# Shaping a minibinder against the flagellar protein FlbT

Target, FlbT from Oryzomonas rubra: MPLKLTLKPQEKVIIGGAVVKNGASTSHFTIENNVPVLRQADILTEAEATTPCRRIYLALQLMYIDEDNCAVTLPIFSALVDELLEAVPSMKELISKTNQYTLNKEYYQALKQAKKLIAYEEELLINVSKSC

Starting binder, 89 residues: QTIPEEAAKLFMELVENPDASEEKRERLIELAKEYLKKKGIEDVTDEEIEEFVDDEIREGRKNLGLSKIDRLLNAANFLRRLVEKFVFQ

Modelled complex:
Amino acid sequence: MPLKLTLKPQEKVIIGGAVVKNGASTSHFTIENNVPVLRQADILTEAEATTPCRRIYLALQLMYIDEDNCAVTLPIFSALVDELLEAVPSMKELISKTNQYTLNKEYYQALKQAKKLIAYEEELLINVSKSC
Amino acid sequence: QTIPEEAAKLFMELVENPDASEEKRERLIELAKEYLKKKGIEDVTDEEIEEFVDDEIREGRKNLGLSKIDRLLNAANFLRRLVEKFVFQ
């Protein structure tokens, strides 16, 4: 399961909890063992976490990149999930799948599902804007 | 209680209570220093850590209008912000 990475100049990546910033040139390397990896494009900032689904993503992201934070963050994740289920029942299937991966400690898969939550949420917001 | 659990609790207490004891502030600074050391970030002065903690408490107080859950999530990210601040200084 080696992961080949190509980093753009100055690109940031989180590898095994380490915050890595590439230098002035494109870099190529392989991560030979299984560690959490989160590319800059997949990193959600706290400033960007402005919706319920993005807050769920942020919580998952914290648990994925820093196992030390799982004990404090998992209850927060669960509360966010409960709030979303109550507010948007139509997301029940997507939320259930996200929650299942989280409980199995499959955080990367949970993050991929949470991207679907965010996409669905954005589509709902667009449709509400057009209908109003 | 782990470093993240205690740090998040102390951060919330300090943000929510302007009259919180100096002992709690000093404990949070100690935890921040311990966490940076655990992450291999050792070229940070005590003064820099103290300033970061004080700035974070001040910024956290601007978020008191948010829901409890959102404030808890913010507190859970305190140590993450600490690491990011000093990895790229």

The site on FlbT had three parts: a helical face including Glu46, Arg55, Leu58 and Ile76, an acidic rim around Asp66 and Asp68, and a strand patch including Lys12 and Val19. The binder laid its fourth helix across the helical face and the strands, while its first and second helices met the rim. Nothing here was measured; every structure and outcome was computed. Each round applied edits to the current lead, the best binder up to that point.

## The helical face and acidic rim

Round 1 changed Leu73 to Trp and Phe88 to Ile. The leucine had rested against target Arg55, Leu58, Ala59 and Ile76, and the phenylalanine against target Lys12, Val19 and Lys21. The pair was predicted to diminish binding greatly, and no reliable complex emerged. Tryptophan may have crowded one site, or isoleucine underfilled the other.

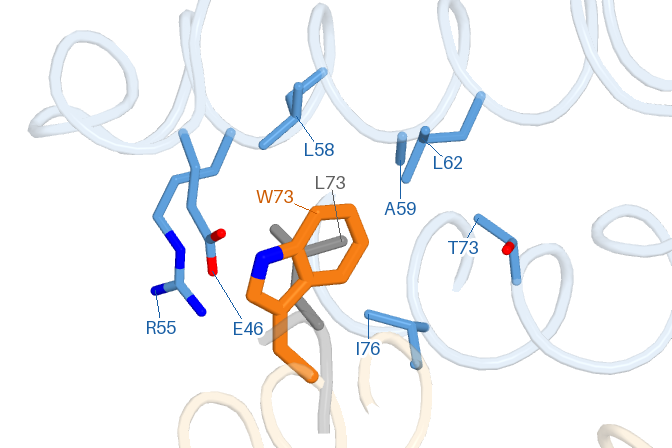
Leu73 to Trp near target Arg55, Leu58, Ala59 and Ile76, with the old side chain gray, the new one orange and target residues blue. Only one of the repeated predictions is pictured each time, with dashes for its possible hydrogen bonds; only those that persist from model to model count as bonds in the text.

Round 2 combined Glu5 to Gln, Ala8 to Gly, Lys38 to Tyr and Asp70 to Ser. Glu5 had touched target Ala71 and Val72, Ala8 had grazed that valine, and Lys38 and Asp70 had formed salt bridges with target Asp68 and Arg55, respectively. Computed binding fell steeply, leaving the placement uncertain. Lost charge pairs or a helix loosened by glycine could have contributed.

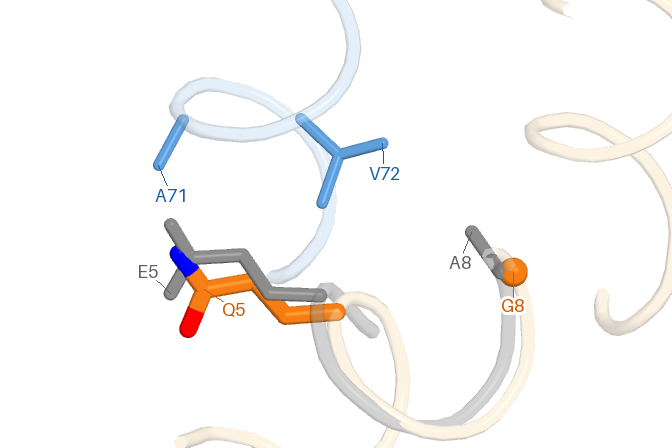
Glu5 to Gln and Ala8 to Gly beside target Ala71 and Val72.

In round 3, the edits were Pro4 to Val, Lys39 to Val, Ile69 to Gln and Leu72 to Ile. Pro4 had met target Asp68 and Asn69, and Lys39 had paired with target Asp66 and Asp68. Ile69 had lain on target Ala79, Leu80 and Glu83, and Leu72 on target Ile76. The variant badly underperformed in silico, without a dependable pose. Polar glutamine on a largely hydrophobic patch was one possible cause.

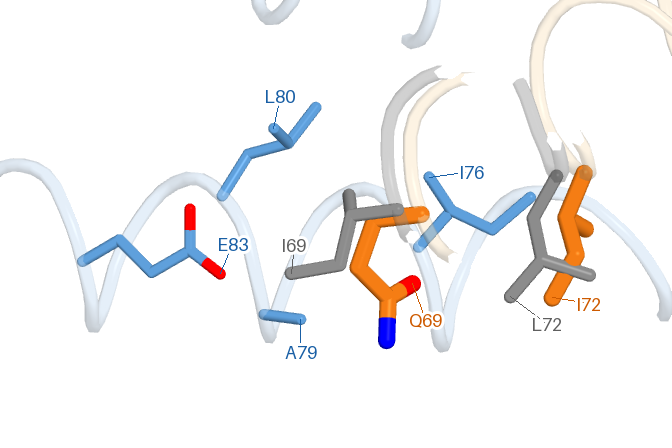
Ile69 to Gln and Leu72 to Ile near target Ile76, Ala79, Leu80 and Glu83.

Round 4 tried Tyr35 to Thr and Asn74 to Ile. The tyrosine had hydrogen-bonded to target Asp66, while the asparagine only brushed target Glu46. These edits were expected to hurt severely, and the docking was unresolved. Threonine probably could not reach the aspartate, and isoleucine offered the glutamate no polar partner.

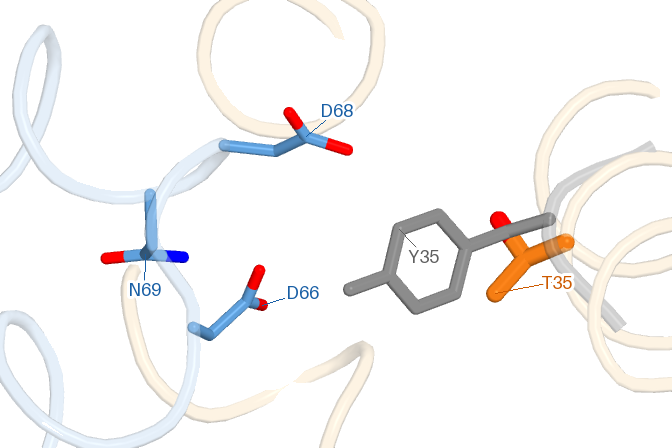
Tyr35 to Thr near target Asp66, Asp68 and Asn69.

Round 5 paired Pro4 to Val, next to target Asp68 and Asn69, with Asp70 to Leu, at the salt bridge to target Arg55. The combination was predicted to be very harmful. With no trustworthy pose, the cause remained unclear.

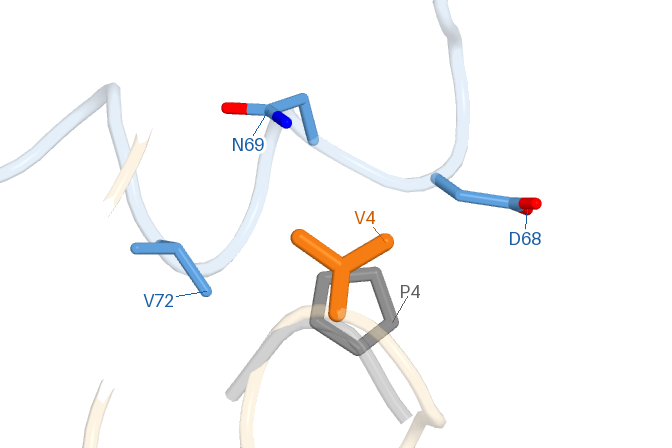
Pro4 to Val beside target Asp68, Asn69 and Val72.

Round 6 brought Pro4 to Ala and Lys38 to His, both at target Asp68; Leu73 to Ile, at the patch around target Leu58; and Arg80 to Phe, at target Ile65. Computed binding went far down, and the binder found no convincing position. Isoleucine branches nearer the backbone than leucine and may have fitted poorly, though any of the edits could have been responsible.

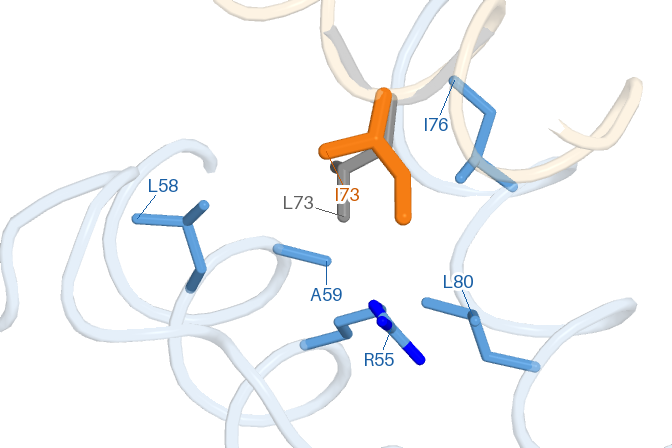
Leu73 to Ile among target Arg55, Leu58, Ala59 and Ile76.

## The fourth helix and the strand patch

Round 7 changed Arg80 to Gln and Phe88 to Trp. The arginine had leaned on target Ile65, and the phenylalanine on target Lys12, Val19 and Lys21. The pair was predicted to boost binding greatly and became the current lead. Gln80 retained the Ile65 contact. Trp88 covered target Lys12, Ile14 and Val19 and hydrogen-bonded to the backbone of target Val20, while binder Val83 gained target Val19. Tryptophan's broad ring and NH donor plausibly suited a hydrophobic strand with exposed backbone, although neither edit was tested alone.

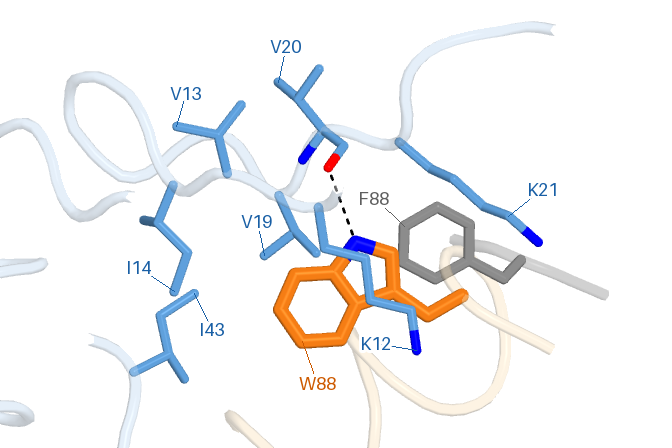
Phe88 to Trp against target Lys12, Ile14, Val19, Val20 and Lys21.

Round 8 introduced Lys38 to Trp, Asp70 to Ser, Leu72 to Met and Gln80 to His. The first two positions had formed salt bridges with target Asp68 and Arg55, and the others had touched target Ile76 and Ile65, respectively. The design underperformed by a wide margin in silico. Every partner was retained, but the salt bridges gave way to packing by Trp38 and a hydrogen bond from Ser70, perhaps inadequate substitutes.

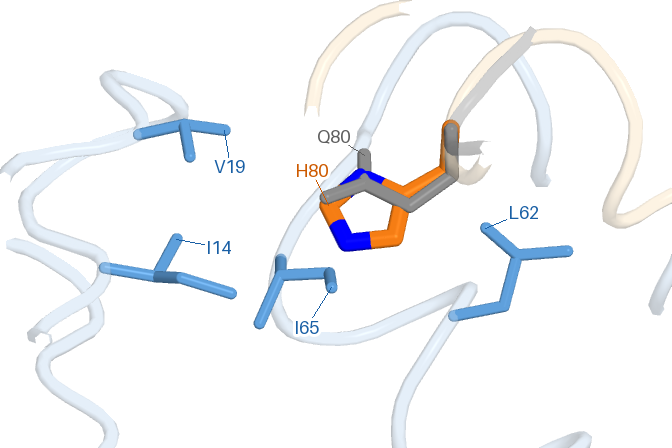
Gln80 to His near target Val19, Leu62 and Ile65.

Round 9 made the edits Pro4 to His, Ile69 to Leu, Asp70 to Phe and Asn74 to Ser. In that order, the old residues had touched target Asp68, packed on target Ala79 and Leu80, paired with target Arg55, and hydrogen-bonded to target Glu46. The set was predicted to be helpful and was carried forward as the current lead.

His4 hydrogen-bonded to target Asp66 and touched target Asp68 and Asn69, Leu69 also reached target Glu83, and Ser74 kept the Glu46 bond. Phe70 lay against target Glu46 and Arg55. An aromatic face can stack on arginine, which may have compensated for the lost salt bridge in a way serine or leucine could not. The credit belonged to the whole set.

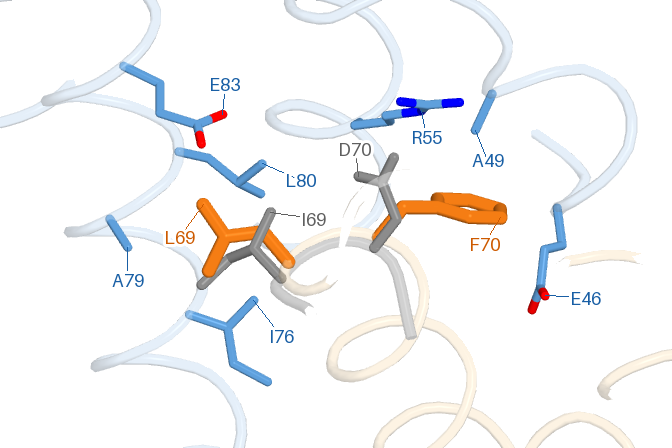
Ile69 to Leu and Asp70 to Phe near target Glu46, Arg55, Ala79, Leu80 and Glu83.

Round 10 combined Phe70 to Leu, Leu73 to Ala, Asn77 to Ile and Trp88 to Phe. The first three had spanned the helical face, including target Glu46, Arg55, Leu58 and Leu62, while Trp88 had covered the strands, now also reaching target Ile43. Computed binding dropped sharply, with no credible arrangement. Smaller side chains and lost hydrogen-bonding groups probably weakened several anchors together.

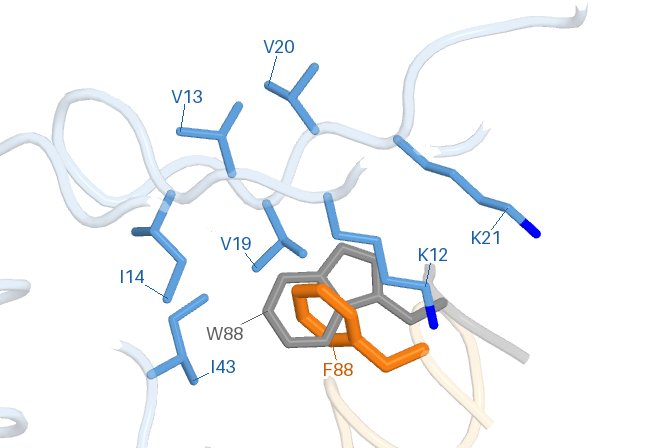
Trp88 to Phe near target Lys12, Ile14, Val19, Val20 and Ile43.

Round 11 tested Asn77 to Ser and Val87 to Ala. Asn77 had bonded to target Glu46 and touched target Leu62, and Val87 had rested on target Val19. The edits were predicted to be harmless but brought no clear gain, so the current lead stayed. Both smaller residues kept their packing partners. The Glu46 bond disappeared, suggesting that it was dispensable.

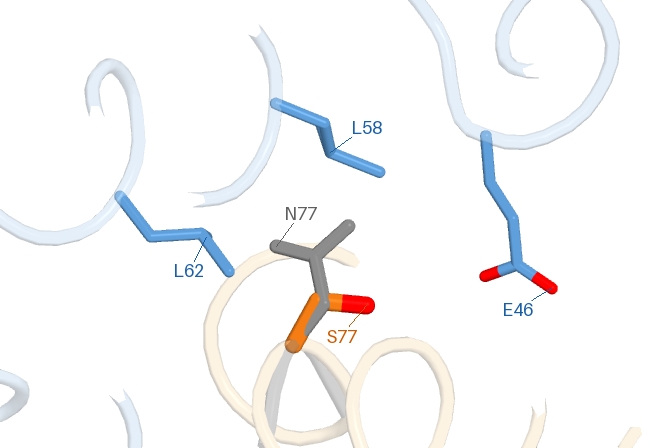
Asn77 to Ser beside target Glu46, Leu58 and Leu62.

## The central contacts and their margins

Round 12 changed Glu5 to Val and Ala8 to Leu, both beside target Val72; Leu73 to Ile, on the target Leu58 patch; and Val87 to Ile, on target Val19. The set was expected to hurt considerably. Ile73 lost target Arg55, while the others all packed on their valines. Leucine's shape may have mattered, though the contacts hardly explained so large a decline.

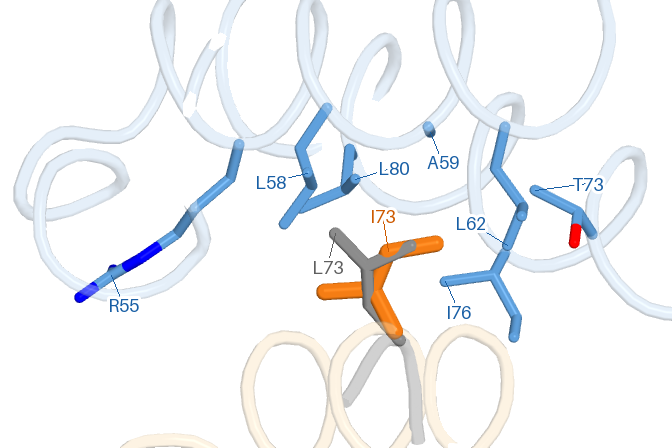
Leu73 to Ile near target Arg55, Leu58, Ala59 and Ile76.

Round 13 joined His4 to Ser with Ala76 to Leu. The histidine had bonded to target Asp66, and the alanine's backbone to target Asn69. Computed binding went down markedly. Ser4 merely grazed Asn69, Leu76 met target Val72 and Ile76 without the backbone bond, and binder Tyr35 lost Asp66. Extra bulk may have wedged the helices apart as the hold on the rim weakened.

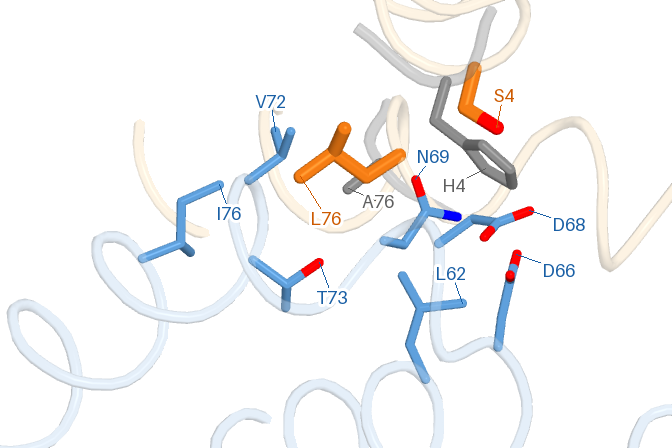
Ala76 to Leu and His4 to Ser near target Asp66, Asn69, Val72 and Ile76.

Round 14 comprised Leu69 to Met, Ala76 to Val, Gln80 to Glu and Glu84 to Arg. Respectively, these had contacted the target Leu80 patch, target Asn69, target Leu62 and Ile65, and, faintly, target Ile14 and Val19. The variant underperformed heavily in silico. Met69 traded target Glu83 for Ile76, and Arg84 made little contact. Val76 kept the backbone bond but pressed on target Leu62, Val72 and Ile76, while Glu80 sat near the like-charged target Asp66. Crowding and repulsion were both plausible.

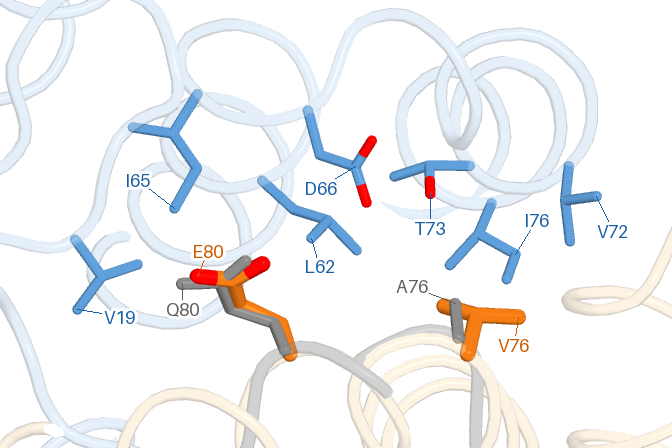
Ala76 to Val and Gln80 to Glu near target Leu62, Ile65, Asp66 and Val72.

Round 15 changed Thr2 to Asn and Lys68 to Arg, neither of which had touched the target steadily. Computed binding was essentially unchanged, and the edits were not kept. Asn2 bonded to the backbone of target Asp68, while Arg68 still lacked a partner. A hydrogen bond from an exposed loop probably gained little over one to water.

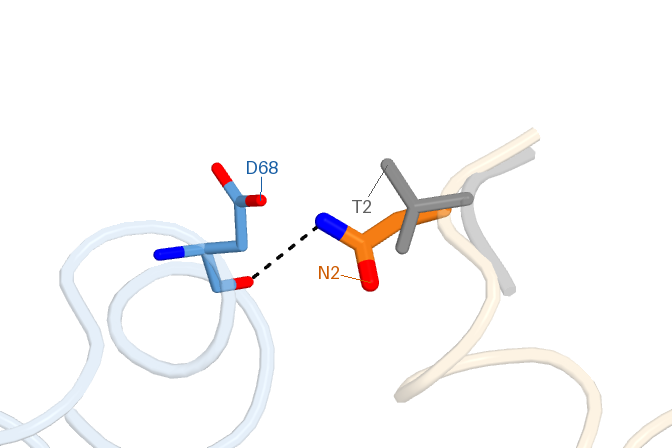
Thr2 to Asn beside target Asp68.

Round 16 tried Leu72 to Val, Ala76 to Gln, Val87 to Met and Trp88 to Val. The first two had met target Ile76 and Asn69, respectively, and the others the strands around target Val19. The set was predicted to diminish binding drastically, and no secure pose was found. Valine could supply neither tryptophan's surface nor its hydrogen bond, and glutamine may have crowded position 76.

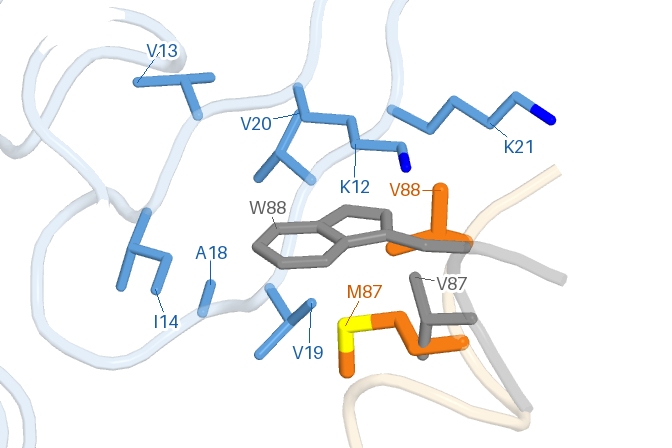
Trp88 to Val and Val87 to Met, laid onto the earlier design's pose, near target Lys12, Ile14, Val19 and Val20.

Round 17 paired Ala76 to Ile, where the backbone had bonded to target Asn69, with Gln80 to Ala, at target Leu62 and Ile65. This was predicted to be strongly harmful. Ile76 touched target Leu62, Val72 and Ile76 but lost the bond, and Ala80 had no lasting contact. Bulk had apparently been added where room was scarce and removed where it was useful.

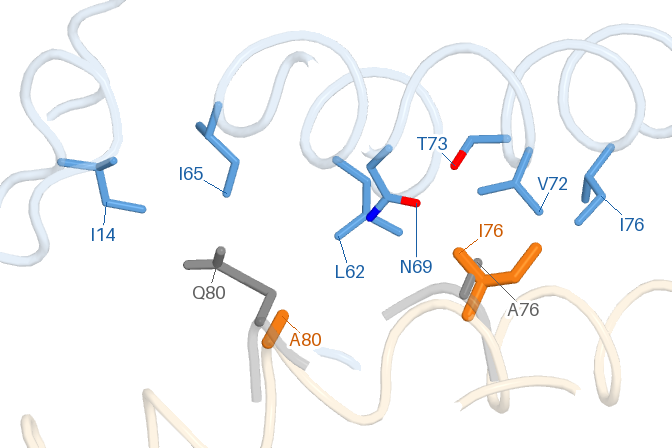
Ala76 to Ile and Gln80 to Ala near target Leu62, Ile65, Asn69 and Val72.

Round 18 changed His4 to Arg and Leu73 to Ser, whose partners had included target Asp66 and the target Leu58 patch, respectively. Computed binding went down a long way. The binder shifted, Arg4 bonded to target Asn69 instead, and Ser73 bonded to target Arg55. Binder Leu72 also lost target Ile76. The new polar contacts probably could not replace the hydrophobic packing.

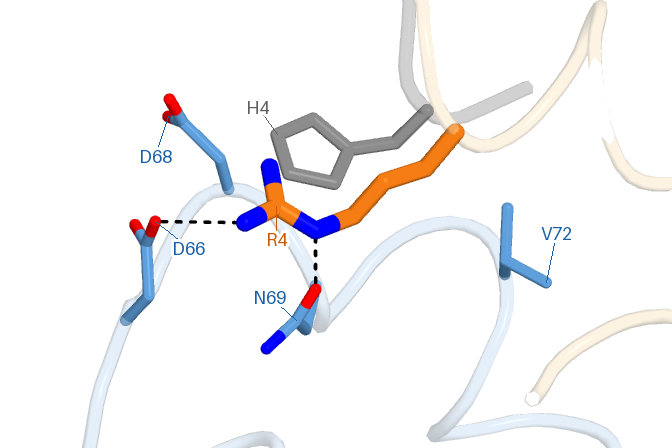
His4 to Arg near target Asp66, Asp68 and Asn69.

Round 19 tested Ser74 to His and Gln80 to Met. The serine had bonded to target Glu46, and the glutamine had touched target Leu62 and Ile65. The pair was expected to hurt, though less than the other setbacks. His74 kept the bond and packed on Glu46, possibly displacing binder Phe70 from it, while Met80 lost Leu62.

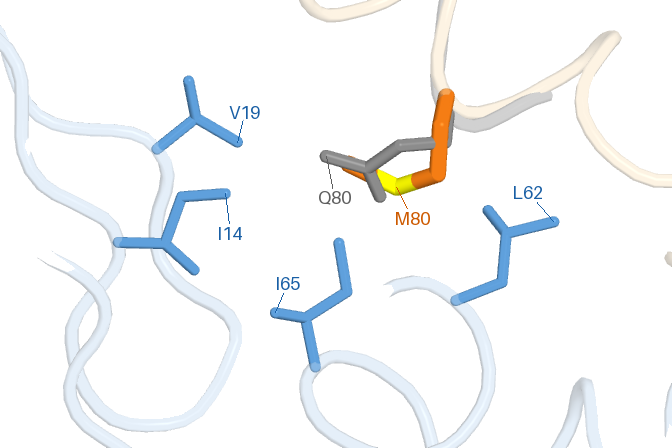
Gln80 to Met near target Val19, Leu62 and Ile65.

## What FlbT asks of a binder

The best design came from round 9 and carried Pro4 to His, Ile69 to Leu, Asp70 to Phe, Asn74 to Ser, Arg80 to Gln and Phe88 to Trp. It far outperformed the start in silico, with a confidently modelled interface.

Final binder: QTIHEEAAKLFMELVENPDASEEKRERLIELAKEYLKKKGIEDVTDEEIEEFVDDEIREGRKNLGLSKLFRLLSAANFLQRLVEKFVWQ

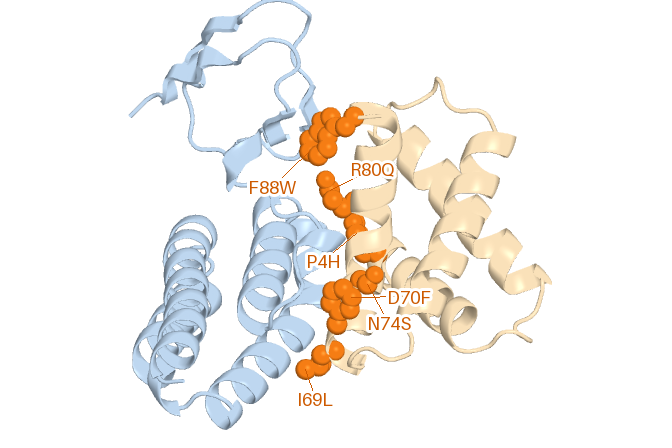
The final complex, with the target pale blue, the binder pale orange and side chains differing from the start as orange spheres.

Since edits always came in groups, each preference is an inference. The predictions favored a fourth helix with leucines at binder positions 69, 72 and 73 against the target's hydrophobic face, an aromatic Phe70 on target Arg55, and Trp88 covering the strands and bonding to target Val20. They also favored a small polar Ser74 at target Glu46, a neutral Gln80 over target Leu62 and Ile65, and the donors His4 and Tyr35 at target Asp66. Smaller residues were tolerated at binder positions 77 and 87.

The predictions argued against replacing binder Leu73, enlarging Ala76, shrinking Trp88 or placing negative charge near target Asp66. Throughout, a side chain's fit appeared to matter more than simply adding contacts.